Target, a uracil-DNA glycosylase-like domain-containing protein: MIRYRYKKPVILFVGINPHPGSFNRRVPFSNNKLFWYLLSEAGLIKEKREELRDDKTLERVYKEKFNTVYELGFVNIIDRPTRDITGIKKHEELPGRKKISRIIKAEMPKVVCFIGKVTYEKYAGSKDFSFGWQENIGASKVFVMHFPLRGEALIRVRELQEIKRTIQSL

Starting binder, a 118-residue nanobody (VHH): QVQLVESGGGLVRPGGSLRLSCAASGSDIEDYYMGWYRQAPGKQRELVARITYADDTNYADSVKGRFTISRDNAKNAVYLQMNSLKPEDTAVYYCNAGRLRRDGPNYWGQGTQVTVSS

Modelled complex:
């Protein structure tokens, strides 16, 4: 079970649900660590890919630095693990919409970053959008990034760097 | 809480060089974005250079190619190498420690004077 960390983040990352491997390790994206490597390449965390490959190091970074030092947050819409999105049941996302909205209101992140189109579709209830910036949620800017575990790393790094630049210009 | 002390300021002729140092204590700078700001008389304090905890750097347009920020986490120190100095660089230079959130707590040194004059 993953203990989510999202106390007053600058960037709140929203995922759809955990892979069983990440759920068992109790760290988001720890079954395939590519998301963490993208954070490192974008400069949002200082640890390098070589360090992050180690499960104990990654767990320590998540528990001790991710939220409190790097000011990042993470929460999934759905807490139940599945191997992929085809295992998600109809309407299973509905409680998570309310949960995410309450967290955004309470913690007031500068940016909410939805990880992948499906994540934002499930949150917003619409397919009528493109990657990138969306309408704000309250005072929070909203970004939809490409899903990290497929496709070109450079695109995802550029998306994260754009979010970082936007925060630094505010 | 972070304590910051700048040094290395002084009087230098146009075209000259100076190296500013910022010694930190109270916390490890490895967890901070470190920066140099400057304030000329009658002007607002402005960013000169910043280096993140991931060593990404950012410079004001007016100093690009002339100034280099660096950090040494083992010595808990930050440096600003200033080359090709111009009279317009005359200011008090301040070291800063902050994080990704710009509106959060920031820590400042007392400043060091740099004067570029014939």
């Amino acid at each position: 079970m993953i203990r989510y960390r999202y106390k007053k983040p600058v960037i709140l990352f929203v995922g759809i649900n955990p892979h069983p491997g990440s759920f068992n390790r109790r760290v988001p994206f720890s079954n395939n660590k590519l998301f963490w490597y993208l954070l490192s390449e974008a400069g949002l965390i200082k640890e390098k890919r070589e360090e992050l490959r180690d499960d104990k190091t990654l767990e320590r970074v998540y528990k001790e630095k991710f939220n409190t030092v790097y000011e990042l947050g993470f929460v999934n819409i759905i807490d139940r693990p599945t191997r992929d999105i085809t295992g998600i049941k109809k309407h299973e996302e509905l409680p998570g919409r309310k949960k995410i909205s309450r967290i955004i209101k309470a913690e007031m992140p500068k940016v909410v970053c939805f990880i992948g189109k499906v994540t934002y579709e499930k949150y917003a209830g619409s397919k009528d959008f493109s990657f990138g910036w969306q309408e704000n949620i309250g005072a929070s800017k909203v970004f939809v990034m490409h899903f990290p575990l497929r496709g070109e790393a450079l695109i995802r790094v550029r998306e994260l760097q754009e979010i970082k630049r936007t925060i630094q210009s505010l | 809480q972070v304590q910051l002390v700048e040094s290395g300021g002084g009087l230098v002729r146009p075209g000259g060089s100076l190296r500013l140092s910022c010694a930190a204590s109270g916390s490890d700078i490895e967890d901070y974005y470190m920066g140099w700001y400057r304030q000329a008389p009658g002007k607002q304090r402005e960013l000169v250079a910043r280096i993140t905890y991931a060593d990404d750097t950012n410079y004001a347009d007016s100093v690009k190619g002339r100034f280099t920020i660096s950090r040494d986490n083992a010595k808990n120190a930050v440096y600003l190498q200033m080359n090709s100095l111009k009279p317009e660089d005359t200011a008090v230079y301040y070291c800063n420690a902050g994080r990704l959130r710009r509106d959060g707590p920031n820590y400042w040194g007392q400043g060091t004077q740099v004067t570029v004059s014939s």

Residues are numbered sequentially along each chain, not by an antibody scheme. The site on the target combines nonpolar side chains (V10, I45, V69, Y70, I167) and accessible backbone with several lysines (K46, K65, K110, K164) and the acidic E71. In the starting complex, the binder's CDR1 faces target K46 and K65, CDR2 lies along target residues 43–46, and CDR3 reaches target V10, E71 and Q168.

All structures and effects described here are computed rather than measured, with designs judged at their predicted interfaces. Each round mutates the reference, the best binder so far, and mutations carry forward only when the variant replaces it.

Round 1 tests E30D+D31A+L100I, and predicted affinity falls sharply. In the reference, binder E30 and D31 form salt bridges with target K46 and K65, while binder L100 rests against target V10 and I167. The variant has no reliable binding geometry. Shortening one acid, removing the other and moving the branch point of the nonpolar side chain could each contribute.

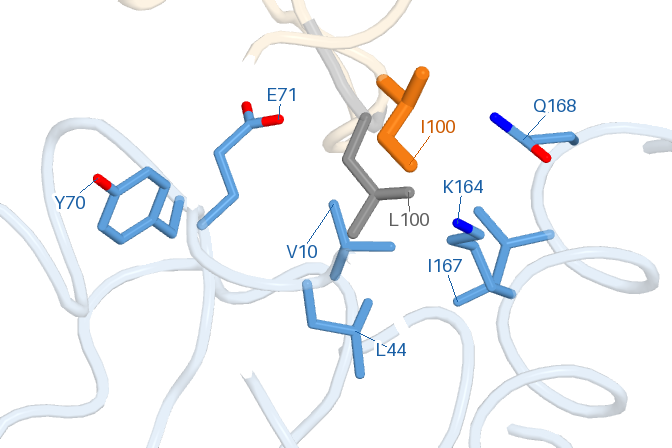
L100I is overlaid on the reference pose near target V10, E71 and I167, with the old side chain in gray, the new one in orange and target residues in blue. Only one of the repeated predictions is pictured each time, with dashes for its possible hydrogen bonds; the description keeps to bonds found in a majority of the models.

In round 2, Y53R+A54H+R102T ranks far worse. Binder Y53 hydrogen-bonds to the backbone of target L44 and lies against target I45, K46 and Y70. Binder A54 sits on target G43, and binder R102 engages target Q168. The variant cannot be placed with confidence, but a positive charge near target K46 and extra bulk against target G43 are plausible liabilities.

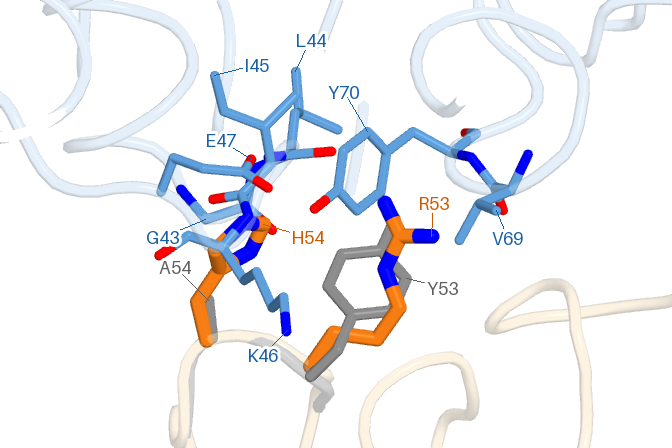
Y53R+A54H is overlaid on the reference pose beside target G43, L44, K46 and Y70.

Round 3 introduces Y33R+Y53E, which is expected to reduce affinity greatly. Binder Y33 only grazes target G43, K164 and Q168, whereas binder Y53 is closely packed. Both aromatic rings give way to charged groups, and arginine may be repelled by target K164. With no dependable pose, neither mutation can be singled out.

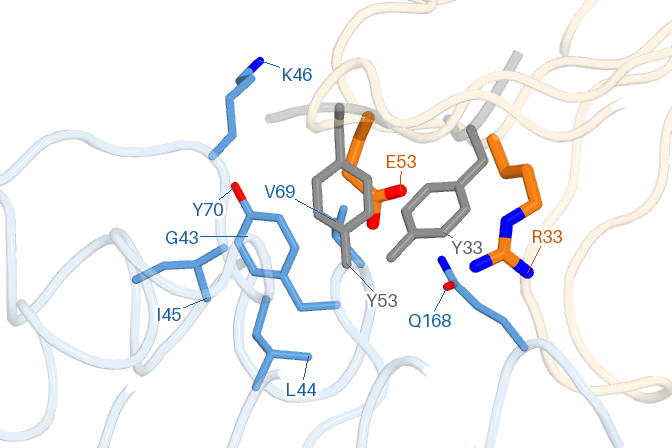
Y33R+Y53E is shown with target G43, K46, Y70 and Q168.

With R50K+L100F+R102D in round 4, predicted affinity is essentially unchanged, and the reference stays. Binder F100 keeps the leucine's contacts and also reaches target L44 and K164. Binder D102 trades the arginine's hold on target Q168 for a salt bridge with target K110, and binder position 50 loses a faint contact with target Q168. Gains and losses may cancel, and there appears to be room for a ring at binder position 100.

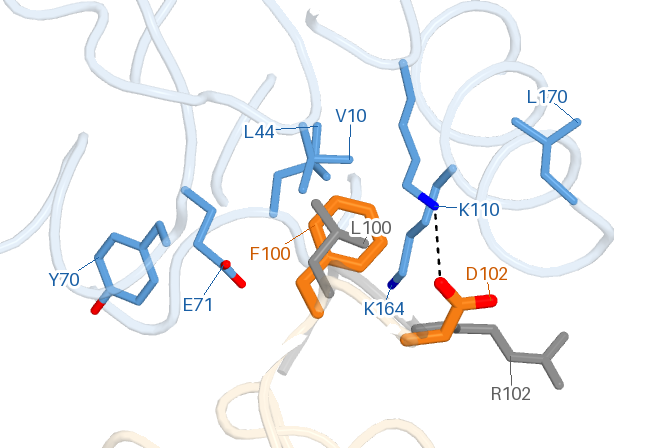
L100F+R102D is shown among target V10, L44, K110 and K164.

Round 5, R99S+L100F, ranks worse. Binder R99 hydrogen-bonds to the backbone of target T68 and lies along target V69 and E71, a span that serine probably cannot cover. Since phenylalanine is tolerated in round 4, R99S is the likelier cause, although it is not tested alone and the variant's placement is uncertain.

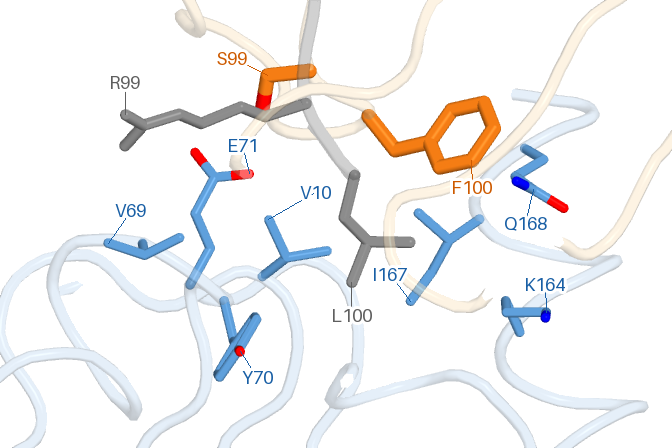
R99S+L100F is overlaid on the reference pose near target V10, V69, E71 and I167.

For E30D+R102H in round 6, predicted affinity falls. The mutations affect the salt bridge from binder E30 to target K46 and the hydrogen bond from binder R102 to the backbone of target Q168. Both replacements are shorter and may fail to reach these partners, but no trustworthy pose is available to confirm this.

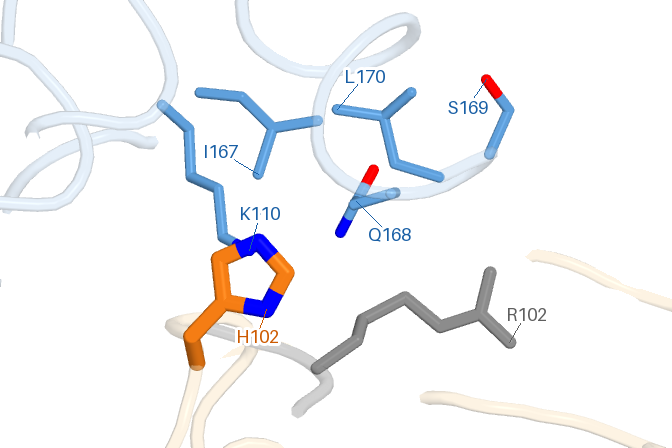
R102H is overlaid on the reference pose beside target K110, Q168 and L170.

In round 7, E30W+Y33R+L100M is expected to reduce affinity substantially. Tryptophan removes the charge that pairs with target K46, arginine adds a positive charge near target K164, and a more flexible methionine replaces the leucine on target V10 and I167. The complex is not confidently modelled. A poorer charge match to the target's lysines is one possible explanation.

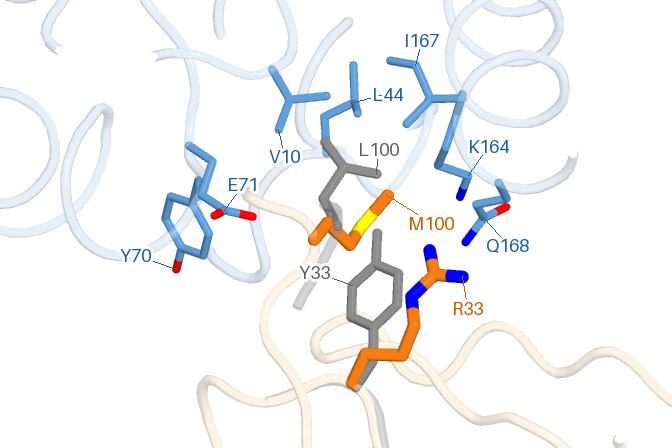
Y33R+L100M is overlaid on the reference pose near target V10, K164, I167 and Q168.

Round 8 tests D28S+T52S+N106Q, which ranks better and becomes the reference. None of the new side chains makes a persistent target contact, and of the old ones only binder T52 brushes target Q168. Elsewhere, binder D31 gains a salt bridge with target K46, and binder Y53 gains packing against target L44. Binder R99 loses its hydrogen bond to target T68, and binder R101 its salt bridge with target E71. The benefit seems indirect, perhaps arising from how the loops settle.

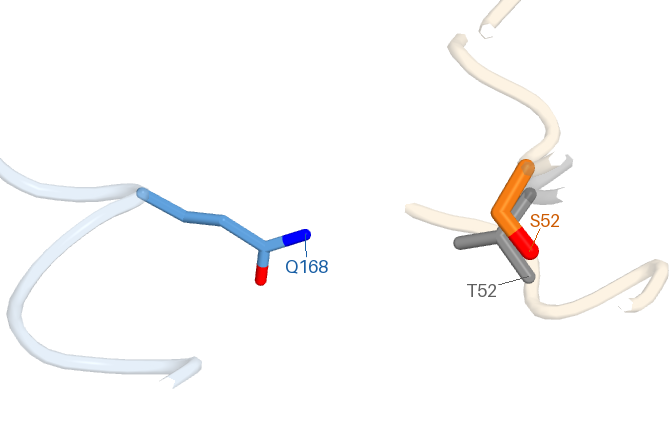
T52S is shown beside target Q168.

Round 9 applies Y53K+R101G, and predicted affinity falls steeply. Lysine replaces the packed ring with a positive charge next to target K46. Glycine removes a side chain that hydrogen-bonds to the backbone of target K8 and leans on target V10 and E71, and it may also loosen CDR3. Either change could explain why no reliable pose emerges.

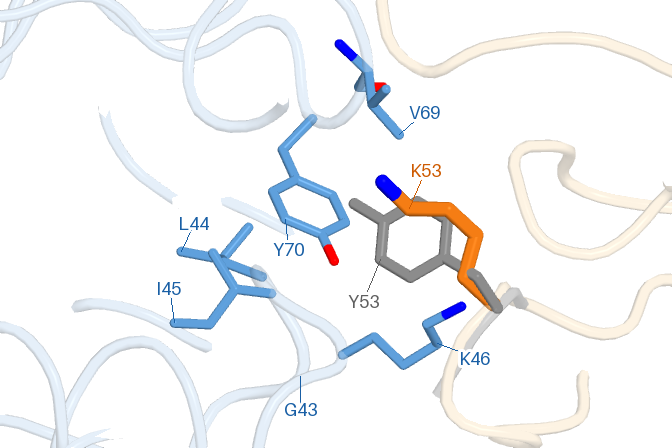
Y53K is overlaid on the reference pose among target L44, I45, K46 and Y70.

In round 10, Y53I+D56V ranks worse. Binder I53 still touches target I45, K46 and Y70 but loses the tyrosine's hydrogen bond and packing with target L44. Binder V56 gives up the salt bridge with target K164 and only skims target G43. New CDR3 contacts, including a salt bridge from binder R101 to target E71, apparently do not compensate for the lost polar interactions.

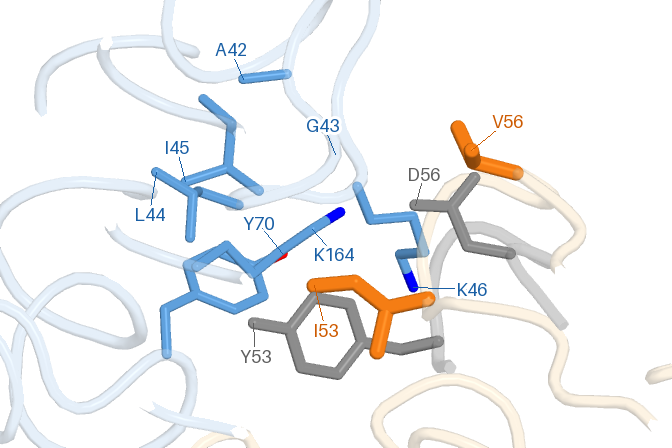
Y53I+D56V is shown with target G43, L44, K46, Y70 and K164.

Y33D alone, in round 11, is expected to reduce affinity strongly. The variant has no dependable placement, and the light contacts of binder Y33 with target G43, K164 and Q168 do not explain so large an effect. The ring may help support the neighboring binder loops.

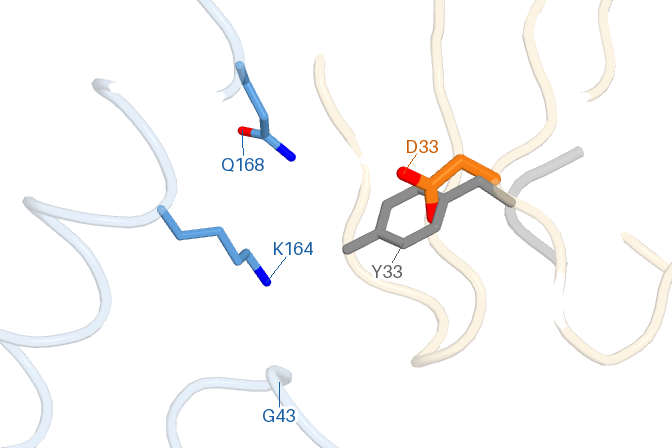
Y33D is shown near target G43, K164 and Q168.

Round 12 tests E30V, and predicted affinity falls. Valine retains only a glancing contact with target K46 in place of a salt bridge. The binder shifts, and its D31 also loses the salt bridges with target K46 and K65. New hydrogen bonds to the target backbone at T68, Y70 and Q168 seem insufficient to replace the charge pairing of CDR1.

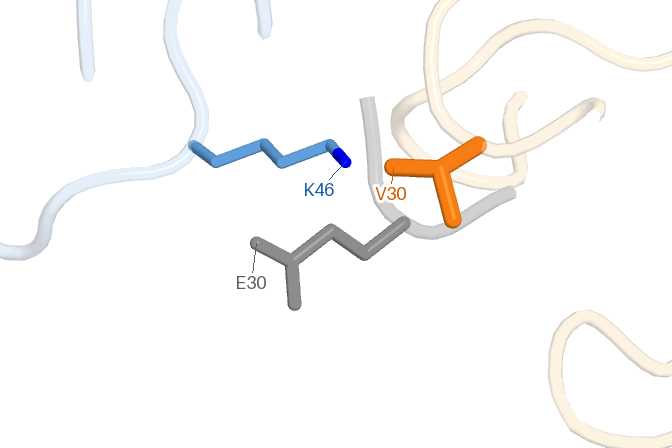
E30V is shown beside target K46.

With Y53E in round 13, predicted affinity rises, and the variant becomes the reference. The binder repositions so that its E53 lies against target V69, close to the like charge of target E71. Binder A54 takes over the tyrosine's packing against target I45, K46 and Y70, while the CDR1 salt bridges with target K46 and K65 are lost. These contacts do not readily explain the gain, which may owe more to the new pose than to glutamate itself.

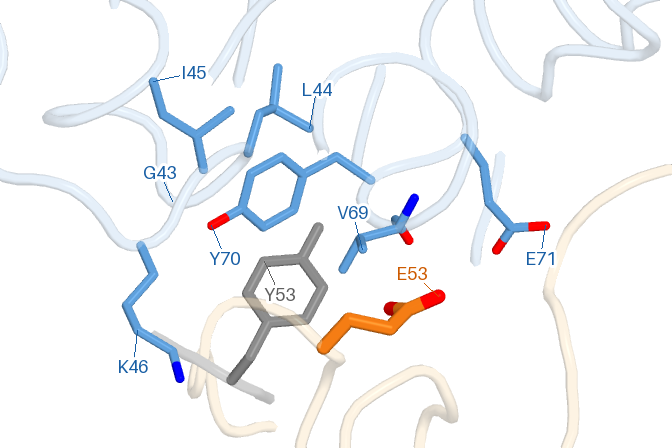
Y53E is shown among target K46, V69, Y70 and E71.

Round 14, A54D, ranks far worse. Binder A54 now fits against target I45, K46 and Y70, so aspartate would probably crowd a largely nonpolar contact and partly bury a charge, despite the nearby lysine. The variant cannot be positioned reliably enough to check this.

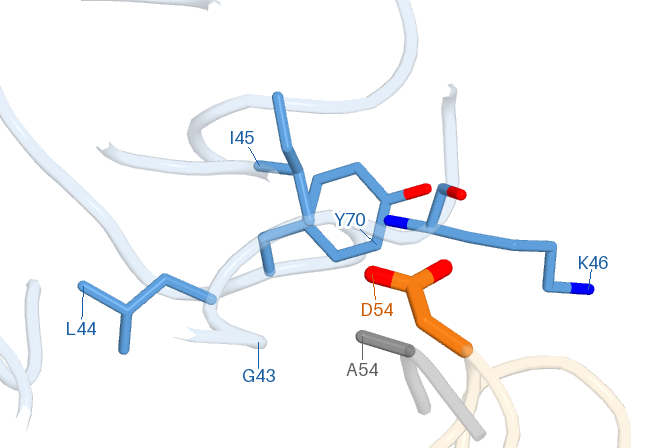
A54D is overlaid on the reference pose beside target I45, K46 and Y70.

In round 15, E53Y+R99K is expected to enhance affinity greatly and becomes the reference. The pose moves again, and the restored binder Y53 hydrogen-bonds to the backbone of target L44 and replaces binder A54 against target K46 and Y70. Binder D31 regains target K46 and V69, and binder Y33 settles against target Q168. Binder K99 rests on target E71 without the arginine's salt bridge or its hydrogen bonds to the target backbone. This design differs from the round 8 reference only by R99K, so lysine appears preferable when tyrosine is present, although its own contacts do not show why.

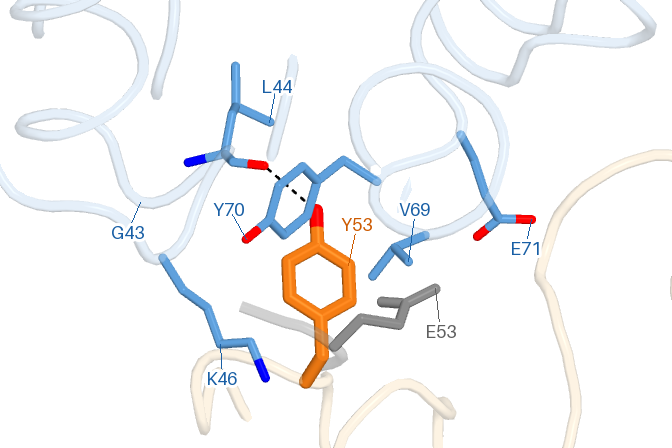
E53Y is shown with target L44, K46, V69 and Y70.

Round 16 makes the reversion S52T, and predicted affinity falls sharply. Both side chains make only marginal contact with target Q168. However, binder Y33 loses its hydrogen bond and packing with that residue, and binder D31 loses its salt bridge with target K46, while CDR3 gains hydrogen bonds at target residues 108–110. The extra methyl group probably disturbs neighboring binder residues, which suggests that T52S contributes in round 8.

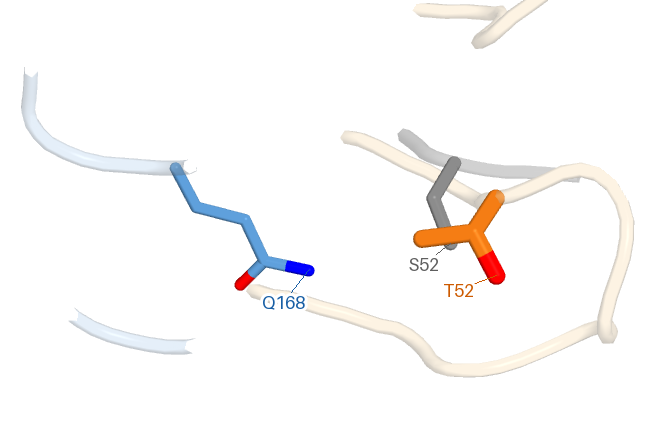
S52T is shown beside target Q168.

R101N, in round 17, ranks far worse. In the reference, binder R101 hydrogen-bonds to the backbone of target K7, K8, N67 and T68 and to the side chain of target N67. Asparagine keeps the main-chain bond to target E71 and touches target V10, but seems too short to sustain that network. The binder shifts, regaining CDR1 salt bridges while losing the contacts of its Y33 with target Q168 and its framework L47 with target L170.

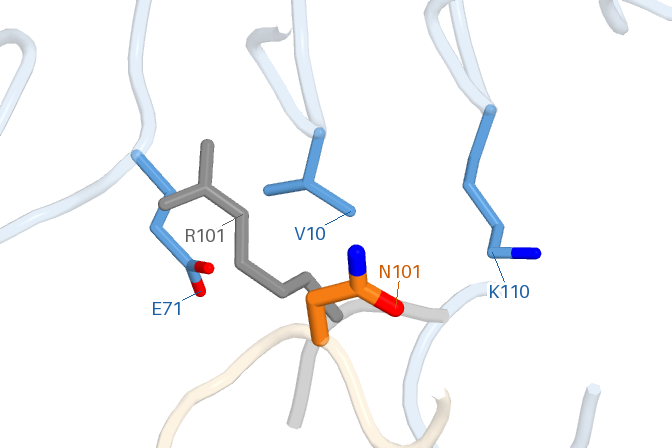
R101N is shown near target V10, E71 and K110, with the reference binder overlaid on the new pose.

Round 18 tests K99R+D103G+G104D, which is expected to reduce affinity. Binder G103 loses the salt bridge with target K8, and the acid at binder position 104 finds no lasting partner. Binder R99 only brushes target T68, V69 and E71, and binder R101 loses its bond to the side chain of target N67. Moving the charge by one residue may be costly, but the mutations are not tested separately.

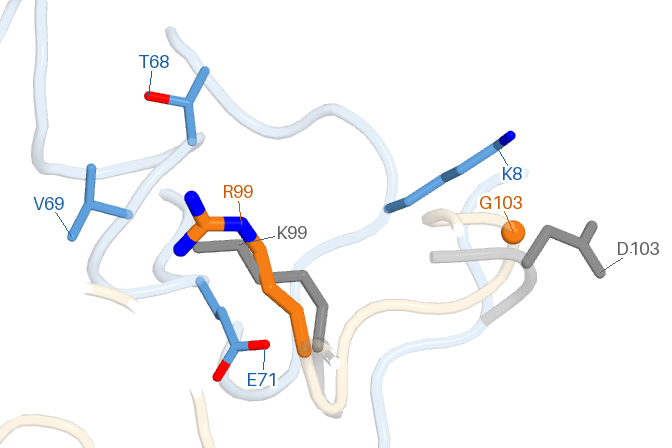
K99R+D103G is shown with target K8, T68, V69 and E71.

The best design is the round 15 variant, which carries D28S+T52S+R99K+N106Q. It ranks far better than the starting binder, and its interface is predicted with confidence.

Final binder: QVQLVESGGGLVRPGGSLRLSCAASGSSIEDYYMGWYRQAPGKQRELVARISYADDTNYADSVKGRFTISRDNAKNAVYLQMNSLKPEDTAVYYCNAGKLRRDGPQYWGQGTQVTVSS

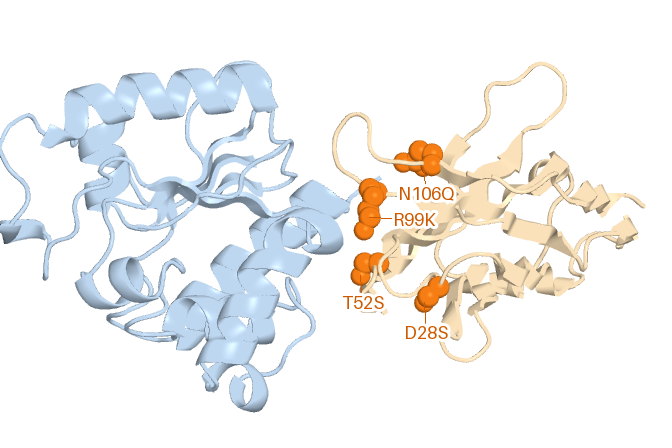
The whole final complex is shown with the target in pale blue, the binder in pale orange and the side chains that differ from the start as orange spheres.

The predictions favor a binder that meets this target's lysines with acids and its exposed backbone with hydrogen-bond donors. Binder D31, D56 and D103 pair with target K46, K164 and K8, respectively, and glutamate is preferred to valine at binder position 30. Binder Y53 supplies both a ring and a hydroxyl at target L44, K46 and Y70, while the long binder R101 reaches the backbone around target K8 and N67. Binder Y33, R50, D56, N58 and L100 gather around target Q168. Small differences also matter, with serine preferred to threonine at binder position 52 and lysine to arginine at 99.

The predictions disfavor aspartate at binder position 33, or at 54 when that residue is packed against the target, as well as shortening binder R101. Combinations that remove the binder's paired acids or put positive charge at its positions 33 or 53 also rank worse.